# An antibody Fv against the helix and strand of an antibiotic biosynthesis monooxygenase

The target is an antibiotic biosynthesis monooxygenase from the Terrabacteria group, possibly one domain of it: MEKFGLIGRLIAVPGKRDELAALLLDAAAAAESFDGCELYAVHVADDDPDGVWVTEVWRDAAAHQASLQLESTKAMIARGRALIAGFGESRKLRTLGGKGLS

The starting antibody Fv is: VH: EVQLVQSGAEVKKPGESLKISCKGSGYTSKYYFIGWVRQMPGKGLEWMGDIYIEESKATYSEKFKVQVTISADKSISTAYLQWSSLKASDTAMYYCARRDVGDDEFRDGAFEYWGQGTLVTVSS VL: DIVMTQTPLSLSVTPGQPASISCRSSQSLLVDSLGNLLHWYLQKPGQSPQLLIYKASNRYSGVPDRFSGSGSGTDFTLKISRVEAEDVGVYYCSQSKLLPITFGQGTKVEIK

Predicted starting complex, target first:
Amino acid sequence: MEKFGLIGRLIAVPGKRDELAALLLDAAAAAESFDGCELYAVHVADDDPDGVWVTEVWRDAAAHQASLQLESTKAMIARGRALIAGFGESRKLRTLGGKGLS
Amino acid sequence: EVQLVQSGAEVKKPGESLKISCKGSGYTSKYYFIGWVRQMPGKGLEWMGDIYIEESKATYSEKFKVQVTISADKSISTAYLQWSSLKASDTAMYYCARRDVGDDEFRDGAFEYWGQGTLVTVSS
Amino acid sequence: DIVMTQTPLSLSVTPGQPASISCRSSQSLLVDSLGNLLHWYLQKPGQSPQLLIYKASNRYSGVPDRFSGSGSGTDFTLKISRVEAEDVGVYYCSQSKLLPITFGQGTKVEIK
Repeated sequence: MEKFGLIGRLIAVPGKRDELAALLLDAAAAAESFDGCELYAVHVADDDPDGVWVTEVWRDAAAHQASLQLESTKAMIARGRALIAGFGESRKLRTLGGKGLS
Repeated sequence: EVQLVQSGAEVKKPGESLKISCKGSGYTSKYYFIGWVRQMPGKGLEWMGDIYIEESKATYSEKFKVQVTISADKSISTAYLQWSSLKASDTAMYYCARRDVGDDEFRDGAFEYWGQGTLVTVSS
Repeated sequence: DIVMTQTPLSLSVTPGQPASISCRSSQSLLVDSLGNLLHWYLQKPGQSPQLLIYKASNRYSGVPDRFSGSGSGTDFTLKISRVEAEDVGVYYCSQSKLLPITFGQGTKVEIK
């Protein structure tokens, strides 16, 4: 059924968007081993030179919260935080399904 | 107990260099930033920049980017703020302050611990 | 840069009476996954700043329950239900949503 979804825009330090995206792709690769992570996709837009977008789907909010307590996640967030100037648009979502899910 | 201890007050002349320090103790996490905050006499607080200690990666306010260097020595849990050539307008109190990362419900972005301050006086 | 505006800039309070300080940001500080990235600090005379409230409404450890924070988005309030002599100092709001981190101008609270 319903899953826990997130979509958000991270604002990179000017000139660091591609470095931030690369780090987030490393997080996506690591997420293959996370319990309850069902989707972790990293996007950039041609007209958004500083923004990196992430879409995530988790079995539930608890699985997502548990992943944030992992040592590997904390290390990744710390490395990424140095590349982030700010936090842009974001939403928590009720993910109802779709091709590639469930 | 987490503590941040700053180096002592400095009296300098214009054109001189200076490096002040902020040494931390009592930590159980290595995922933290040390920020530097300036307070000019009788004025409010200004964020100058911070440094992710574990990787020595500094981020600067544009106002201060070319005026100071922020560095760290993680082996002794110490952050530094450095001027190559001081000006009279650099006369201020300088605080270091710590913020953690990796905790969405914690005080992300908030400065939880502060040093005692280092008074820098630059006059001829 | 996100501009933080505090009102009033100065406040004289009779001991035991309430005090209220407003902080307004030039853009919303609410991030859906993180909450309101707005924090309150107190700088007592001759001391370093100390954290009072984080993420708009959470009291930091050891802060008396007479301090409370509220608000969301662009408008935030710090309240002291009964001002005591030890509450004298300058109160600052600060945002951590977007670098550079910025502070309000400060509100000086005095006892009259």

The site joins a helical face, from Glu71 to Ala82, with a strand region from Ala85 to Lys92. Target residues carry no prefix, while H: and L: mark the binder's heavy and light chains, numbered sequentially and not by an antibody convention. The structures and binding changes described here all come from computation, not laboratory measurement.

At the start, the heavy chain covers the helix: H:Tyr31 hydrogen-bonds to Glu71, H:Glu55 pairs with Arg79, and H:Phe33 lies against Arg81. The light chain follows the strand, making backbone hydrogen bonds with Ala85 and Phe87 and gathering aliphatic side chains around the Phe87 ring. Each variant is built on and compared with the reference, the best design so far.

## The helical face and its flanks

For H:Ile53Met + H:Arg99Ala, essentially no change in binding is predicted. H:Arg99 holds a positive charge near Arg81. With alanine there, that repulsion disappears and H:Asp50 forms a salt bridge with Arg81, but neither new side chain touches the target consistently. Relieving the repulsion appears insufficient in this pairing, and the starting design remains the reference.

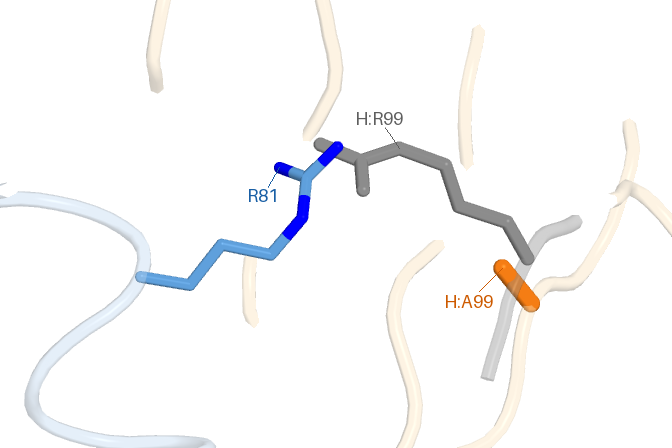
H:Arg99Ala beside Arg81, with the old side chain in gray, the new one in orange and the target in blue. Throughout, dashed lines are the polar contacts of just the one model drawn; the text counts only contacts that most of the models share.

In modelled affinity, H:Thr59His + H:Gly102Ser + H:Asp104Arg + L:Ser33Arg marks a decline from the reference. L:Arg33 gains a salt bridge with Glu56, and H:His59 bonds to the Ala82 backbone. H:Ser102 loses the glycine's faint contacts with Leu68, Lys74 and Ile77, while H:Arg104 only grazes Leu68. The contacts do not readily explain the decline, and the set is discarded.

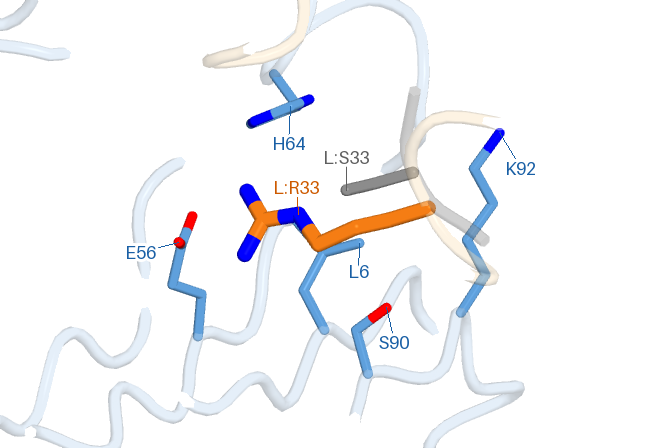
L:Ser33Arg among Leu6, Glu56, His64, Ser90 and Lys92.

Next to the reference, the H:Phe33His + H:Val101Ile + L:Ser33Gly + L:Leu34Lys variant is predicted to bind worse. H:His33 stays on Arg81 and bonds to the Ala78 backbone, but H:Ile101 loses the valine's contact with Arg81, and L:Gly33 no longer brushes Ser90. L:Lys34 still meets Phe87, bringing a charge to a nonpolar contact. Any of these could contribute, and none is kept.

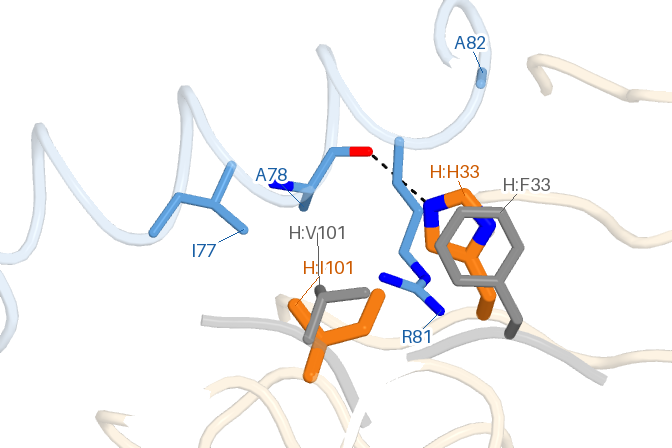
H:Phe33His and H:Val101Ile facing Ile77, Ala78, Arg81 and Ala82.

The computed verdict on H:Tyr31Phe + H:Asp104Leu + L:Ser33Ala + L:Leu99Val is reduced binding. H:Phe31 still covers Lys74, Ala75 and Ala78, but has no hydroxyl to offer Glu71. L:Val99 preserves the contacts with Ala85, L:Ala33 bonds through its backbone to Ser90, and H:Leu104 finds no stable partner. The missing Glu71 bond is a plausible cause, though not an isolated one, and the reference stands.

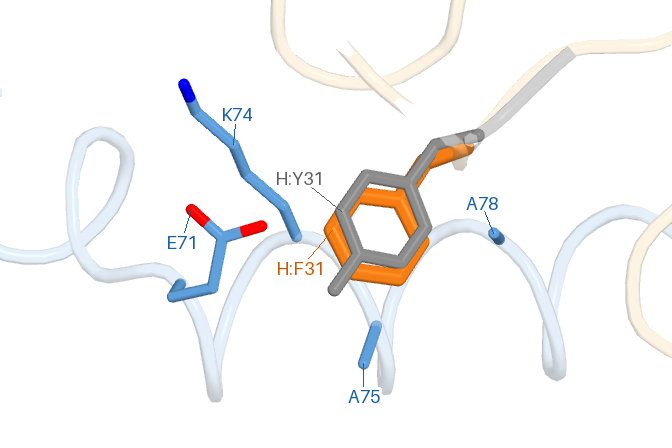
H:Tyr31Phe with Glu71, Lys74, Ala75 and Ala78.

## Around Arg81, Ala82 and Phe87

For H:Arg99Tyr + L:Lys97Leu, the predicted change in binding is an increase. H:Tyr99 turns a like-charge encounter with Arg81 into a hydrogen bond, and the H:Asp50 salt bridge appears again. L:Leu97 retains the backbone bond to Phe87 and adds nonpolar packing against it. Since the salt bridge also formed with H:Ala99 without benefit, the gain probably involves the tyrosine's bond, the leucine's packing or both. Both replacements enter the reference.

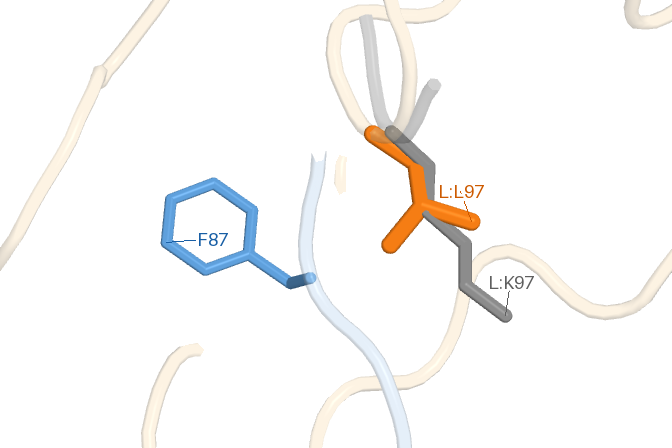
L:Lys97Leu beside Phe87.

In predicted affinity, H:Thr59Leu is an improvement over the reference. Threonine only skims Arg81 and Ala82, whereas leucine rests against Ala82. A longer aliphatic side chain seems to suit this small nonpolar patch, even though packing is lost elsewhere, at Glu71, Ile77 and Phe87. The replacement is made alone, so it earns the credit and is carried forward.

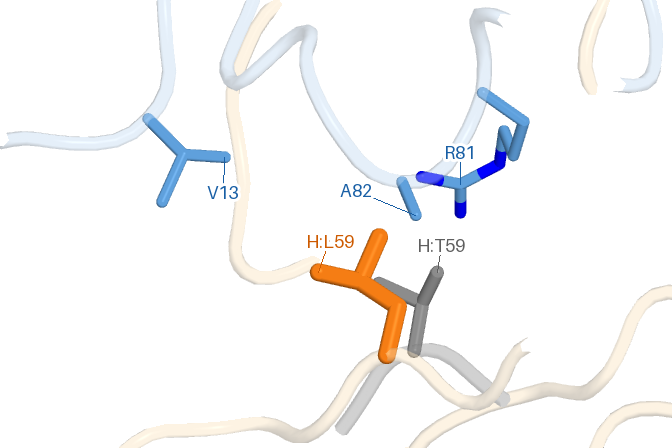
H:Thr59Leu with Val13, Arg81 and Ala82.

Compared with this reference, H:Leu59Thr + H:Tyr99His + H:Arg107Gly + L:Leu97Asn is expected to bind worse. H:Thr59 draws back from Ala82, and H:His99 touches Arg81 without the hydrogen bond. L:Asn97 keeps its backbone bond but gives up the packing on Phe87, while H:Gly107 merely brushes Ile77. Undoing the recently gained contacts probably accounts for the decline, and the variant is dropped.

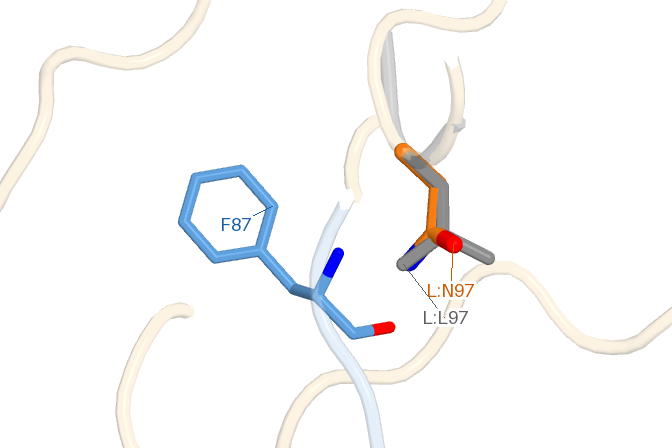
L:Leu97Asn beside Phe87.

The modelled verdict on H:Leu59Thr + H:Asp103Gly + L:Ser33Ala + L:Leu98Gln is reduced binding. H:Gly103 gains backbone hydrogen bonds to Gln65 and Leu68, L:Gln98 settles against Gly86, and L:Ala33 keeps the serine's backbone bond to Ser90. These contacts apparently fail to offset the loss of leucine at Ala82, whose value has been seen in isolation. The reference is retained.

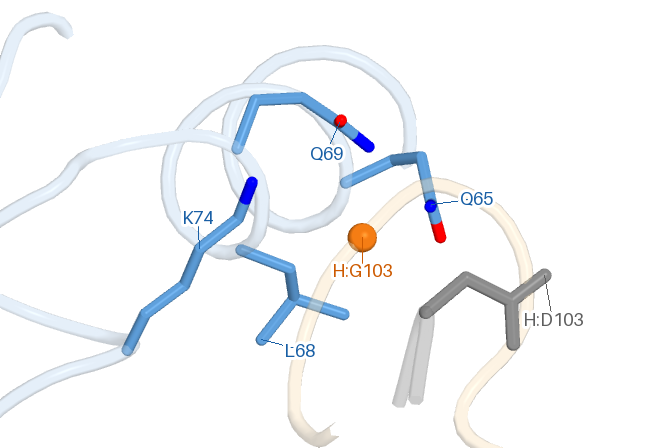
H:Asp103Gly with Gln65, Leu68, Gln69 and Lys74.

For H:Leu59Tyr + H:Phe106Leu, the computed change in binding is a large decrease. The bulkier H:Tyr59 meets Val13 instead of Ala82, and H:Leu106 has no lasting contact where phenylalanine lay against Phe87. Nonpolar contacts on both helix and strand thus go together, suggesting that size and shape matter as well as hydrophobicity. Their shares cannot be separated, and neither replacement is kept.

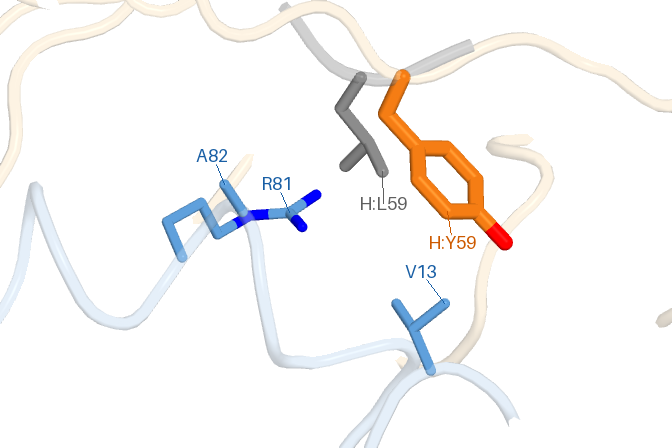
H:Leu59Tyr with Val13, Arg81 and Ala82.

## The helix from Glu71 to Arg79

In modelled affinity, H:Tyr52Met + L:Leu34Asn falls far below the reference. The H:Tyr52 ring spans Ala78 and Arg79, whereas methionine reaches only Ala78. The polar L:Asn34 loses the leucine's contact with Phe87. A broad ring may cover this helical surface better than a flexible chain, but either replacement could dominate the result. Both are set aside.

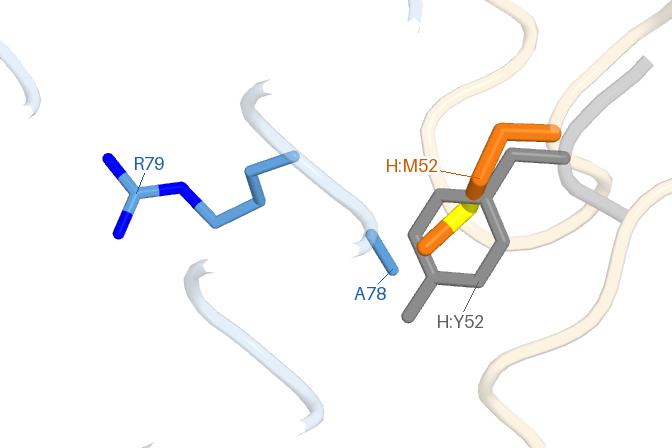
H:Tyr52Met facing Ala78 and Arg79.

Next to the reference, H:Tyr31Gln + H:Asp50Gln + H:Val101Phe + L:Leu98Gly is predicted to bind far worse. No reliable bound arrangement emerges, so only the old contacts can be interpreted. The variant removes the tyrosine bonded to Glu71, the charge paired with Arg81 and a leucine at the strand's margin. It also puts a large ring where valine fits against Lys74, Ile77 and Ala78. Lost polar partners and crowding are both possible causes, and the reference stands.

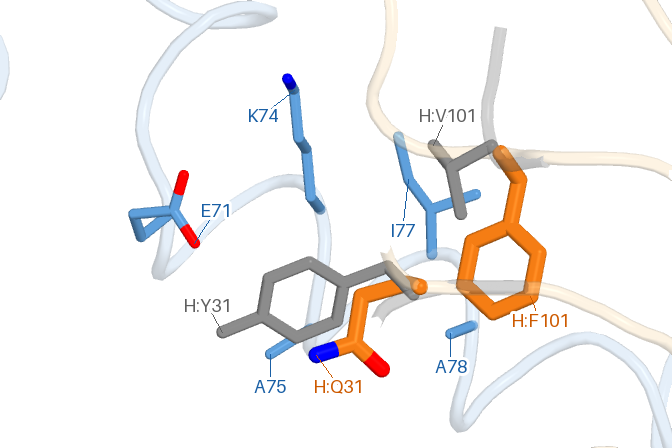
H:Val101Phe and H:Tyr31Gln laid onto the reference's pose, with Glu71, Lys74, Ala75, Ile77 and Ala78.

The computed verdict on H:Tyr31Thr + H:Leu59Asp + H:Tyr99Val + L:Leu34Phe is reduced binding. H:Thr31 still bonds to Glu71 but no longer covers Ala75. H:Asp59 trades packing on Ala82 for a salt bridge with Arg81, while H:Val99 loses Arg81 and L:Phe34 loses Phe87. L:Asp32 also lets go of Ser90 and Arg91. The added polar contacts seem a poor exchange for these losses, and nothing is carried forward.

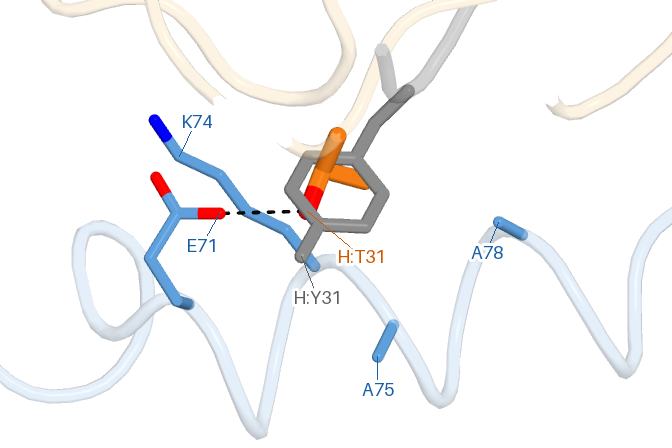
H:Tyr31Thr with Glu71, Lys74, Ala75 and Ala78.

## The CDR-H3 loop and the strand near Ser90

For H:Asp103Gly + H:Gly109Ile, no appreciable change in binding is predicted. H:Gly103 makes a backbone hydrogen bond to Gln65, which the aspartate hardly reached, and H:Ile109 just meets Arg81, where glycine had no regular contact. These additions may be too marginal to matter, or the replacements may offset each other. The reference is unchanged.

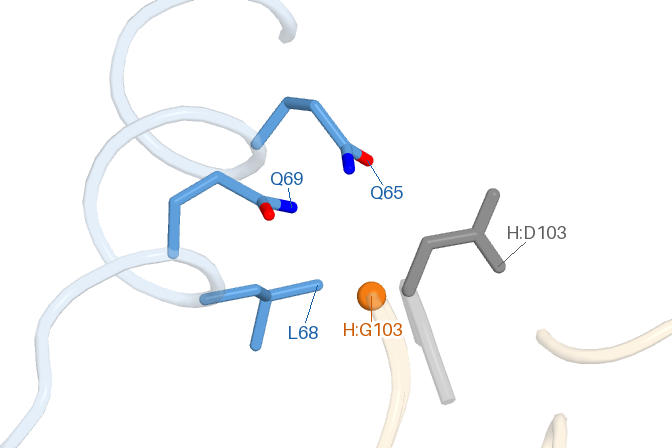
H:Asp103Gly with Gln65, Leu68 and Gln69.

In predicted affinity, H:Gly109Ile + L:Ser33Ala + L:Leu34Tyr + L:Ser96Val improves on the reference. L:Ala33 keeps the backbone bond to Ser90 and now also lies against it. L:Tyr34 leaves Phe87 for a light touch on Ser90, H:Ile109 and L:Val96 graze Arg81 and Phe87 respectively, and L:Asp32 loses its bond to Ser90. The contacts explain little, although added nonpolar bulk may help the loops fit. Contact between L:34 and Phe87 is evidently dispensable here. All four replacements are adopted.

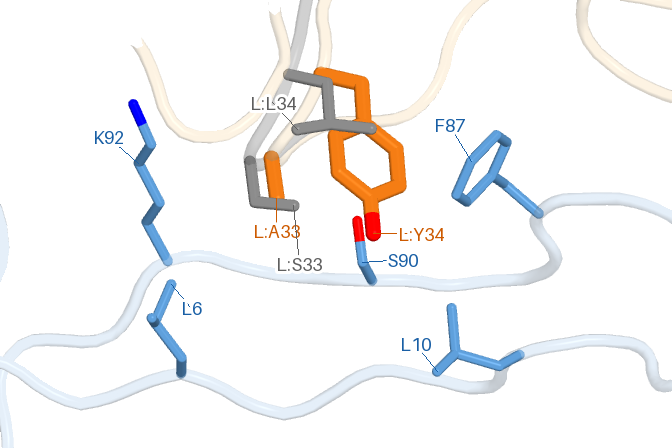
L:Ser33Ala and L:Leu34Tyr among Leu6, Leu10, Phe87, Ser90 and Lys92.

Against this reference, H:Arg107Thr + L:Asp32Glu is expected to bind better. H:Thr107 sits on Phe87, where arginine had no settled contact, and L:Glu32 lies along Arg91 as aspartate did. Elsewhere, H:Phe106 reaches Leu10 and Leu24, and H:Leu59 extends onto Arg81. The compact threonine may let CDR-H3 seat its phenylalanine more deeply, though neither replacement is tested alone. Both are kept.

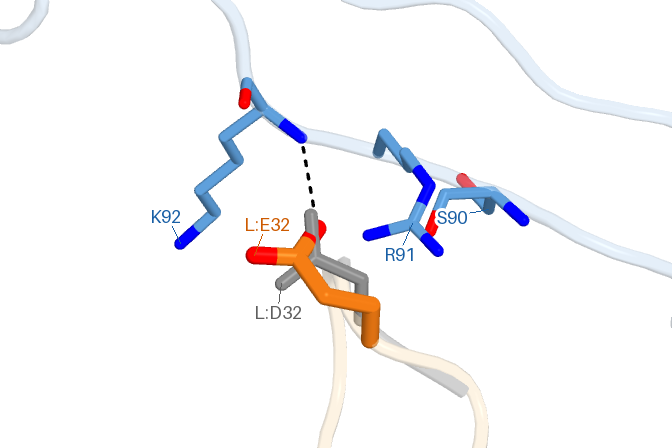
L:Asp32Glu with Ser90, Arg91 and Lys92.

## The interface as a whole

The best design carries H:Thr59Leu + H:Arg99Tyr + H:Arg107Thr + H:Gly109Ile + L:Asp32Glu + L:Ser33Ala + L:Leu34Tyr + L:Ser96Val + L:Lys97Leu. It is predicted to bind far better than the start, and its interface is modelled with confidence.

Its sequence is: VH: EVQLVQSGAEVKKPGESLKISCKGSGYTSKYYFIGWVRQMPGKGLEWMGDIYIEESKALYSEKFKVQVTISADKSISTAYLQWSSLKASDTAMYYCARYDVGDDEFTDIAFEYWGQGTLVTVSS VL: DIVMTQTPLSLSVTPGQPASISCRSSQSLLVEAYGNLLHWYLQKPGQSPQLLIYKASNRYSGVPDRFSGSGSGTDFTLKISRVEAEDVGVYYCSQVLLLPITFGQGTKVEIK

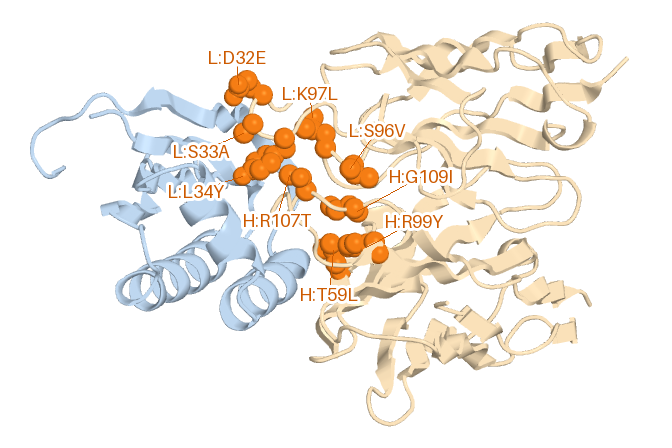
The whole final complex, with the target in pale blue, the binder in pale orange and the side chains that differ from the start as orange spheres.

On the helix, the predictions favor nonpolar coverage combined with polar partners for the target's charges. Aromatic H:Tyr31, H:Phe33 and H:Tyr52 join compact H:Val101 along the helical face, and aliphatic H:Leu59, the only replacement supported in isolation, covers Ala82. Glu71 takes a hydrogen bond from H:Tyr31, Arg79 pairs with acidic H:Glu55, and Arg81 is met by acidic H:Asp50 and neutral H:Tyr99.

Between helix and strand, they favor an aromatic H:Phe106 reaching Leu10, Leu24, Met76, Ile77, Gly80, Ile84 and Phe87. Uncharged H:Thr107, H:Ile109, L:Leu37 and L:Leu97 surround Phe87. The strand is held by backbone hydrogen bonds from L:Leu99, L:Leu97 and L:Ala33 to Ala85, Phe87 and Ser90 respectively, with L:Glu32 alongside Arg91.

The predictions disfavor variants that remove the rings at H:31, H:52 or H:106, enlarge H:Val101, or put polar or bulky aromatic side chains at H:59, although most of this evidence comes from combined replacements. Above all, they argue against giving up fitted nonpolar packing for an extra salt bridge or hydrogen bond.